# Fitting a minibinder to TsaB

The starting design is a 66-residue minibinder that lays its first and third helices, and an extended loop, against a largely helical face of its target. That target is TsaB from Armatimonadota, the dimerization subunit of the tRNA threonylcarbamoyltransferase complex.

Target sequence: MTLALSTSSPIVSVCLFESGGRVLGSRESLAQQGASGTTLELVDEVLRQAGVPLKEVRRFVADVGPGSFTGTRVAVMLAKVWAHANGGEAAGVSSFDLIEGEIVAVPTGKSRWLVRSKEGSVLESREWRADWATYGTEGQPDSFPSAERAARLSEKLRFLKPEALAPAYGMEPSISRPKKPYGTAGSAP

Starting binder: GLTLEQKDQLFKKVMKRLFPEVLADLEEEEEDVEEEYVEEGVEKFKGKNPYEIVRASLEYAREKSQ

Backbone model:
Amino acid sequence: MTLALSTSSPIVSVCLFESGGRVLGSRESLAQQGASGTTLELVDEVLRQAGVPLKEVRRFVADVGPGSFTGTRVAVMLAKVWAHANGGEAAGVSSFDLIEGEIVAVPTGKSRWLVRSKEGSVLESREWRADWATYGTEGQPDSFPSAERAARLSEKLRFLKPEALAPAYGMEPSISRPKKPYGTAGSAP
Amino acid sequence: GLTLEQKDQLFKKVMKRLFPEVLADLEEEEEDVEEEYVEEGVEKFKGKNPYEIVRASLEYAREKSQ
Repeated sequence: MTLALSTSSPIVSVCLFESGGRVLGSRESLAQQGASGTTLELVDEVLRQAGVPLKEVRRFVADVGPGSFTGTRVAVMLAKVWAHANGGEAAGVSSFDLIEGEIVAVPTGKSRWLVRSKEGSVLESREWRADWATYGTEGQPDSFPSAERAARLSEKLRFLKPEALAPAYGMEPSISRPKKPYGTAGSAP
Repeated sequence: GLTLEQKDQLFKKVMKRLFPEVLADLEEEEEDVEEEYVEEGVEKFKGKNPYEIVRASLEYAREKSQ
């Protein structure tokens, strides 16, 4: 049993799944009452739906960002504590992998994004583009990270001792500007 | 009373104190929460079941907003 948590965006999501990625329960909600409280409510709902007590969950997955610094720490903290308490393991997943799209962007401030290209390079941008899957951009549909997408990655997750799990504290070394932008796009508002 | 952000901060500080063996490497957040509340929460939940501590610490933090 694996419990995945995503708290890096305004939408909190939780997913319980089996080895091989079969989803037993999935919930998401706007974090208006705080990321910690919302996460616990969704975890309770998912575990109740599946008839699985938390003590029986041995694997935990956390969205490690990029995204909200304070929000991301909720998922990472819970994953580490519960894995430790249950004698289990924890894995990180990038928020880029939890957003559906070919070119994925995560907002990092007013008019700032971290963008992952089709080739996987990550780049800071000051201008949004219509072919990005992103959230929080006025006039563009939202594509939030979803913990349920961790189930599709179940065979690629790297489980660690809970002490070793950490947030992805910002950007790092492989950031570059794309040499060729996405193909010519007809964009619509 | 505490804001929603301060309640989250209180919860996180209590958890870091109760589980240093797994949370020691998490970077400190800039916090605006009185140490008195953190110490009270830590003493209240020390030695309890980790799942119960997570929930009880959150309820404690919510109550301090009133």

The binder's Phe11, Met15, Leu23 and Val54 cover a hydrophobic patch formed by target Met77, Leu78 and Val81. At its edges, binder Glu29 pairs with target Arg73, and binder Arg55 with target Asp44.

All structures and binding effects here are computed, not measured. Each step mutates the template, meaning the best design so far. Mutations always refer to the binder, and because they come in groups, explanations are inferences.

## Around the target's Met77

Step 1. The complex with the binder bearing Lys12→Tyr and Leu23→Trp is predicted to be looser than with the template. In helix 1, Tyr12 lies against target Arg73 and Met77 but gives up lysine's hydrogen bond to the Thr70 backbone. In the loop, Trp23 loses target Val81, perhaps because its rigid ring fits less closely than leucine.

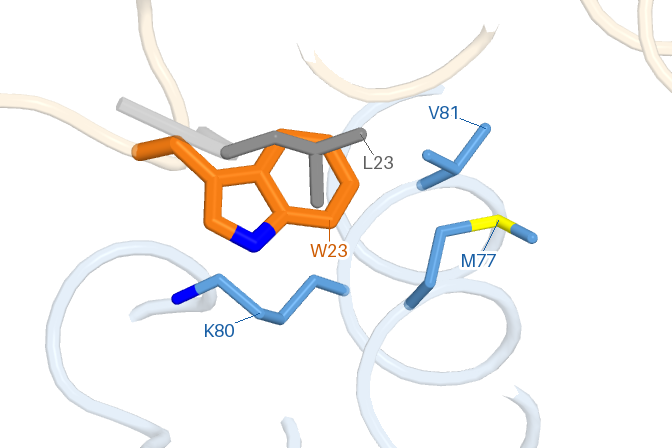
Leu23→Trp beside target Met77, Lys80 and Val81, with the old side chain gray, the new one orange and target residues blue. These views use one predicted model apiece and draw its polar contacts as dashes; the text follows the consensus of the predictions, so the two can differ.

Step 2. In the variant with Leu4→Ala, Asp8→Leu, Leu26→Glu and Glu29→Tyr, the predicted interaction is weakened. Ala4 lets go of target Gln33, Leu8 cannot hydrogen-bond to Ser36, and Tyr29 loses the salt bridge to Arg73. Glu26 pairs with target Lys80 but abandons the nonpolar Met77 and Pro167.

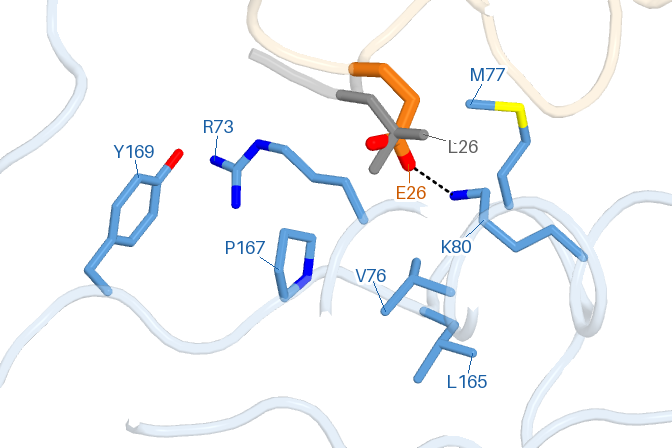
Leu26→Glu among target Arg73, Met77, Lys80 and Pro167.

Step 3. With Leu23→Asp and Val54→Ile in place, predicted binding falls. Ile54, in helix 3, extends its packing to target Trp82. Asp23, however, only grazes target Met77 and Lys80, and a short, charged group seems a poor cover for this patch.

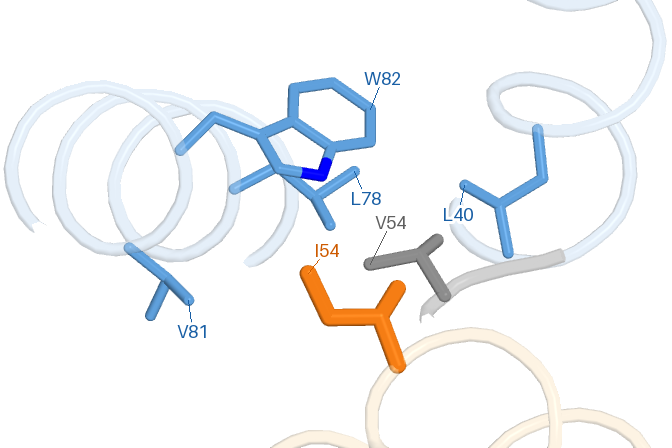
Val54→Ile near target Leu40, Leu78, Val81 and Trp82.

Step 4. The Lys12→Leu, Asp25→Asn variant shows greatly improved binding in the model and becomes the template. Leu12 trades a hydrogen bond for packing against target Arg73, Val74 and Met77. Where Asp25 hardly reached the target, Asn25 hydrogen-bonds to Lys80 and the backbone of Glu163 and Leu165, plausibly because an amide can donate as well as accept. The gain comes even though binder Glu29 loses its salt bridge.

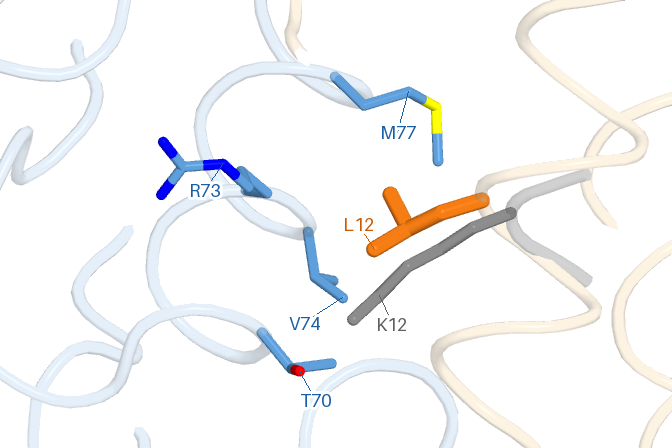
Lys12→Leu beside target Thr70, Arg73, Val74 and Met77.

## The loop from His84 to Tyr169 of the target

Step 5. Compared with the template, the binder carrying Leu12→Ala and Val22→Ile shows a predicted loss of affinity. Ala12 reaches only target Met77, apparently too short to fill leucine's space. Ile22 stays on target Lys80 and His84 but loses Pro162 and Glu163.

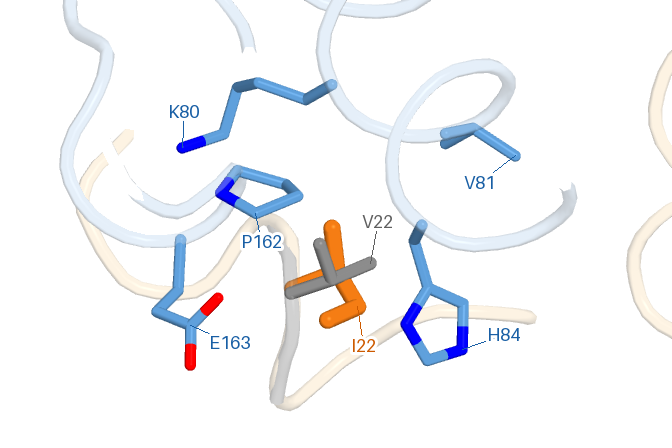
Val22→Ile near target Lys80, His84, Pro162 and Glu163.

Step 6. If the binder is given Leu4→Pro and Val22→Glu, it is predicted to bind better, and both mutations are carried forward. Pro4 keeps target Gln33 while leaving Gly34. Glu22 gives up some of valine's packing but adds a hydrogen bond to target His84, a suitable partner for a carboxylate.

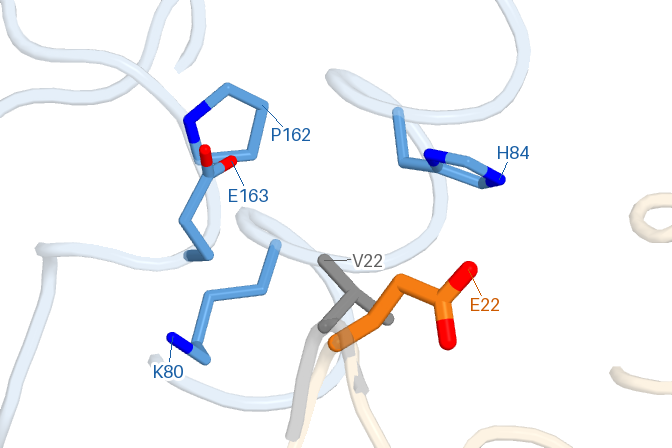
Val22→Glu near target Lys80, His84, Pro162 and Glu163.

Step 7. The complex bearing Glu5→Asp, Leu23→Met, Leu26→Phe and Glu27→Pro is expected to be looser than the template's. Asp5 still hydrogen-bonds to target Thr70 but no longer packs there, and Met23 loses Lys80 and Val81. Phe26 and Pro27 add packing, though the backbone hydrogen bond from position 27 to target Arg73 disappears.

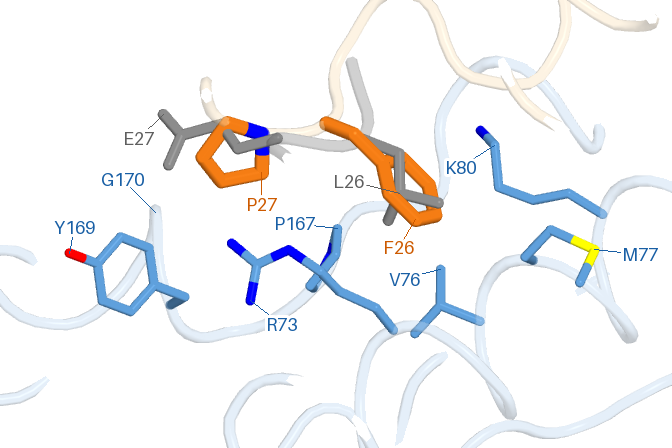
Leu26→Phe and Glu27→Pro near target Arg73, Met77, Pro167 and Tyr169.

Step 8. In the variant with Gln9→Leu, Asn25→Asp, Glu27→Lys and Arg55→Glu, the modelled interaction is weakened. Leu9 gains packing on target Thr70, and Lys27 on Tyr169. Against this, Asp25 forfeits asparagine's hydrogen bonds, and Glu55 replaces the salt bridge to target Asp44 with a like charge.

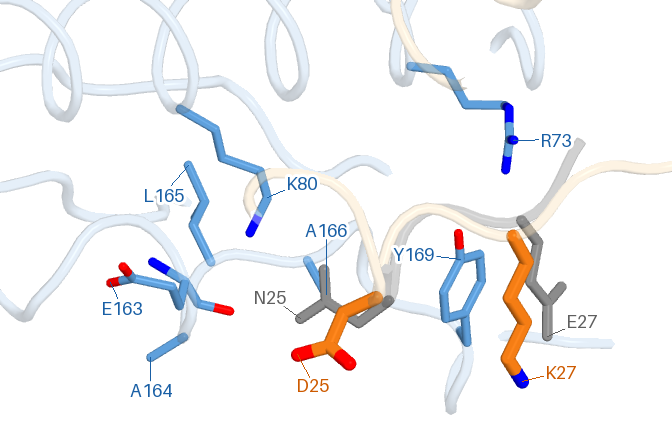
Asn25→Asp and Glu27→Lys near target Arg73, Lys80, Glu163 and Tyr169.

## Helix 3 and the rim of the interface

Step 9. With Phe19→Met and Leu58→Gln in place, predicted binding rises, and this becomes the template. The contacts do not explain why. Met19 rests on target Val81 as phenylalanine did, and Gln58 keeps leucine's partners, Ser36, Gly37 and Leu40.

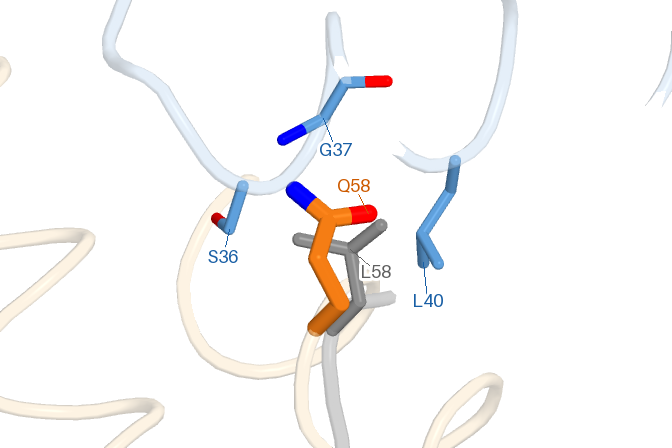
Leu58→Gln against target Ser36, Gly37 and Leu40.

Step 10. The variant with Pro4→Val, Glu22→Arg, Leu23→Phe and Val54→Gln shows sharply reduced binding in the model. Val4 slips off target Gln33, while Arg22 gains a salt bridge to Glu163 and Phe23 keeps leucine's partners. Gln54 puts a polar amide against target Leu40 and Leu78, which may be costly, although the contacts hardly account for so large a drop.

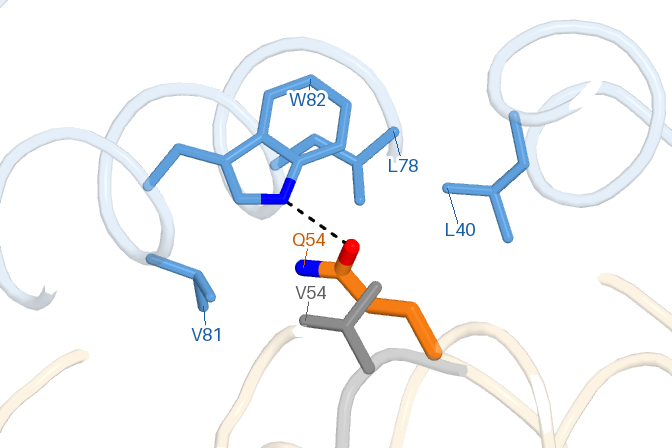
Val54→Gln near target Leu40, Leu78, Val81 and Trp82.

Step 11. Compared with the template, the binder carrying Glu22→Thr and Glu29→Trp shows essentially no change in predicted affinity, so the template stands. Thr22 exchanges the hydrogen bond to target His84 for a backbone bond to Lys80. Trp29 loses its bond to target Thr70 but reaches Arg177 and Pro178. These trades may simply cancel.

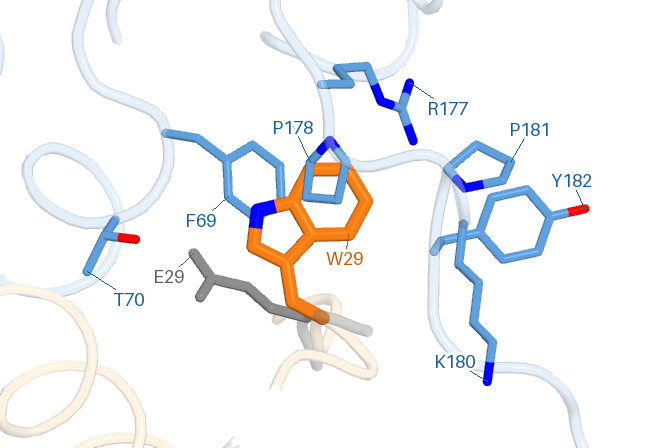
Glu29→Trp near target Phe69, Thr70, Arg177 and Pro178, with the old binder laid onto the new pose.

Step 12. Given Lys7→Ala, Glu21→Lys, Glu27→Asp and Ile53→Ala, the binder is predicted to bind better, and all four mutations join the template. Ala7 drops a hydrogen bond to target Gln33, and positions 21 and 53 make no lasting contact before or after. Asp27 still hydrogen-bonds to target Tyr169, and now also packs on Phe69 and pairs with Arg73. The shorter acid may place its charge better, though it is not tested alone.

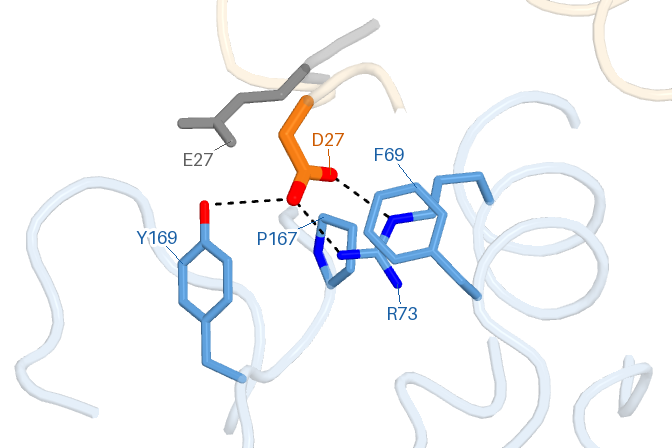
Glu27→Asp among target Phe69, Arg73, Pro167 and Tyr169.

## Helix 1 and the polar contacts

Step 13. The complex bearing Asp8→Lys and Phe11→Tyr is predicted to be far looser than the template's, and the model cannot place this binder reliably. In the template, Asp8 hydrogen-bonds to target Ser36 and the backbone of Ala35 and Ser36, while Phe11 lies on Ser36 and Met77. Reversing the charge or burying a hydroxyl could be responsible, but the new contacts are unknown.

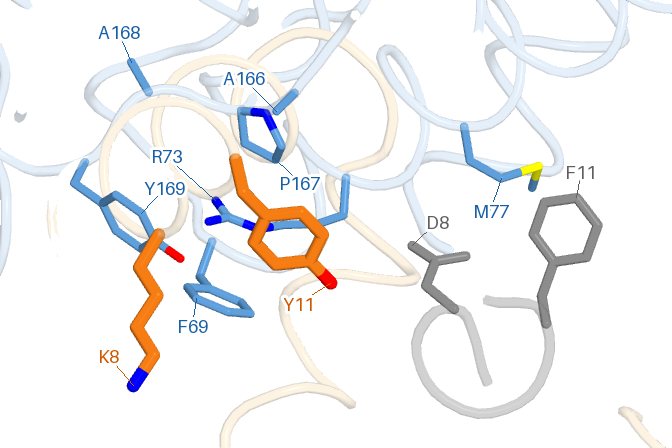
Asp8→Lys and Phe11→Tyr, with the variant laid onto the earlier design's pose and target Phe69, Arg73, Met77 and Tyr169 among the residues drawn.

Step 14. In the Asp8→Glu, Leu12→Ile variant, the predicted interaction is roughly preserved, and the template is retained. Glu8 keeps aspartate's hydrogen bonds, suggesting that a carboxylate of either length can serve. Ile12 loses target Val74 but still covers Arg73 and Met77.

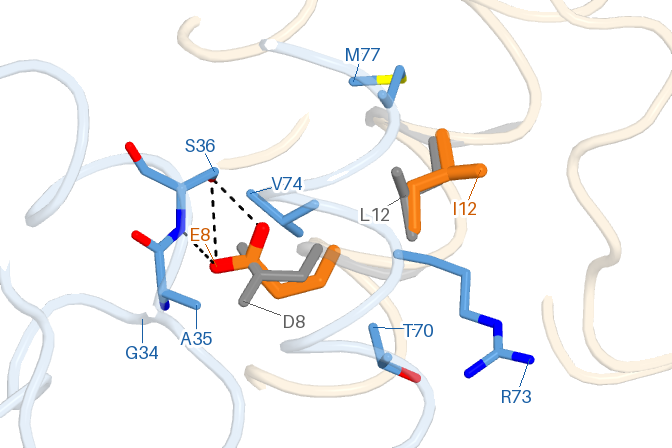
Asp8→Glu and Leu12→Ile near target Ala35, Ser36, Arg73, Val74 and Met77.

Step 15. With Pro4→Asp, Leu12→Phe, Met19→Leu and Arg55→Lys in place, predicted binding falls. Asp4 and Leu19 keep their predecessors' partners. Phe12 loses target Val74, but so did isoleucine without evident harm. The clearer change is that Lys55, though still positive, holds neither target Asp44 nor Leu40.

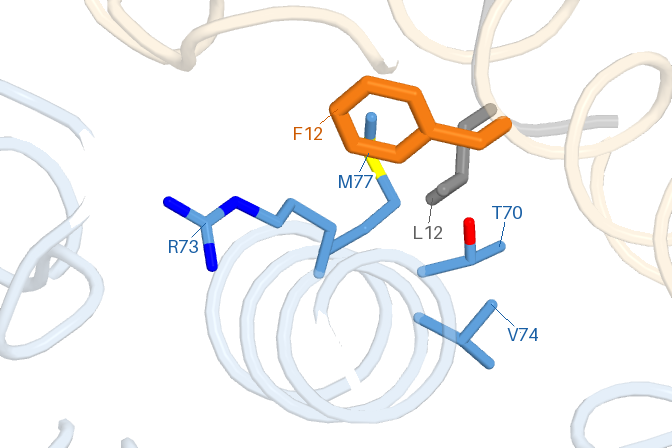
Leu12→Phe beside target Thr70, Arg73, Val74 and Met77.

Step 16. The Asp27→Gln, Arg55→Gln variant shows greatly reduced binding in the model, with no trustworthy bound arrangement. Neutral amides cannot form the template's salt bridges to target Arg73 and Asp44. That is a plausible cause, but the two mutations' effects cannot be separated.

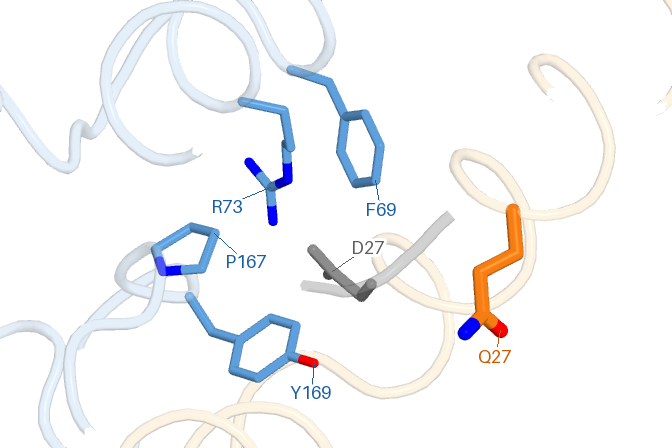
Asp27→Gln near target Phe69, Arg73, Pro167 and Tyr169, with the variant laid onto the earlier design's pose.

Step 17. Compared with the template, the binder carrying Glu22→Ser and Asn25→Gly shows a predicted loss of affinity. Ser22 leaves target His84, and Gly25 has no side chain to bond with Lys80, Glu163 or Leu165. Binder Leu23 also loses target Met77, suggesting that the loop has shifted.

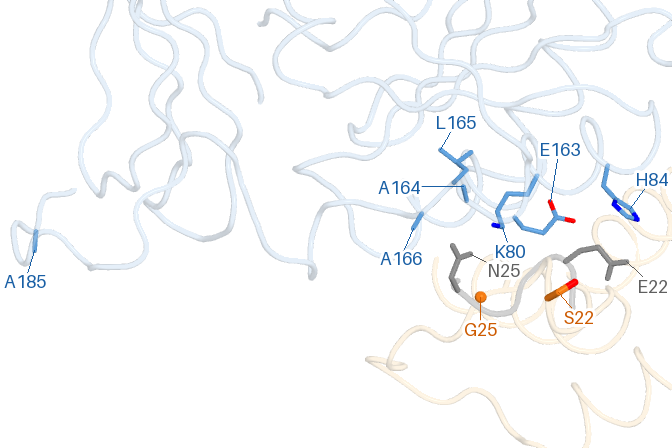
Asn25→Gly and Glu22→Ser near target Lys80, His84, Glu163 and Leu165.

## What the target asks of a binder

The best design is the template from step 12, which also carries the mutations of steps 4, 6 and 9. It is predicted to bind far better than the start, with a confidently modelled interface.

Final binder: GLTPEQADQLFLKVMKRLMPKELANLDEEEEDVEEEYVEEGVEKFKGKNPYEAVRASQEYAREKSQ

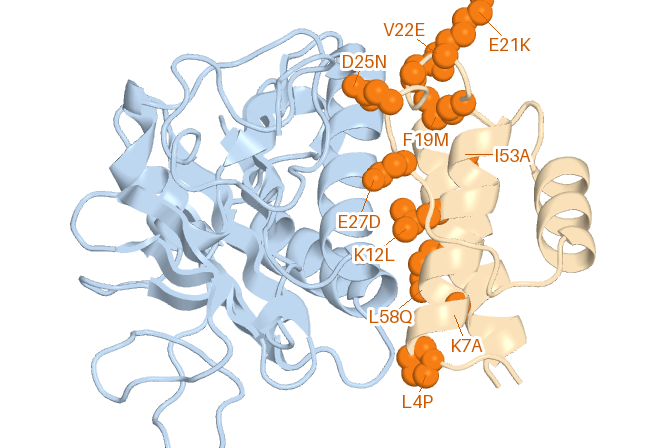
The whole final complex, with the target pale blue, the binder pale orange and side chains that differ from the start as orange spheres.

The predictions favor nonpolar side chains over the target's hydrophobic patch: leucine or isoleucine at binder position 12, leucine at 23 and 26, and valine at 54, supported by Phe11 and Met15.

Around this core they favor specific polar partners. These are an acid at binder position 8 for target Ala35 and Ser36, Asn25 for target Lys80 and the Glu163 and Leu165 backbone, Asp27 for target Arg73 and Tyr169, and Arg55 for target Asp44. Binder Glu22 suits target His84, though threonine appears tolerable there.

The changes to avoid, each seen only alongside other mutations, are aromatic rings at binder positions 12 and 23, alanine at 12, charged or polar groups at 23, 26 and 54, loss of the acid at 8, and replacement of Asn25, Asp27 or Arg55.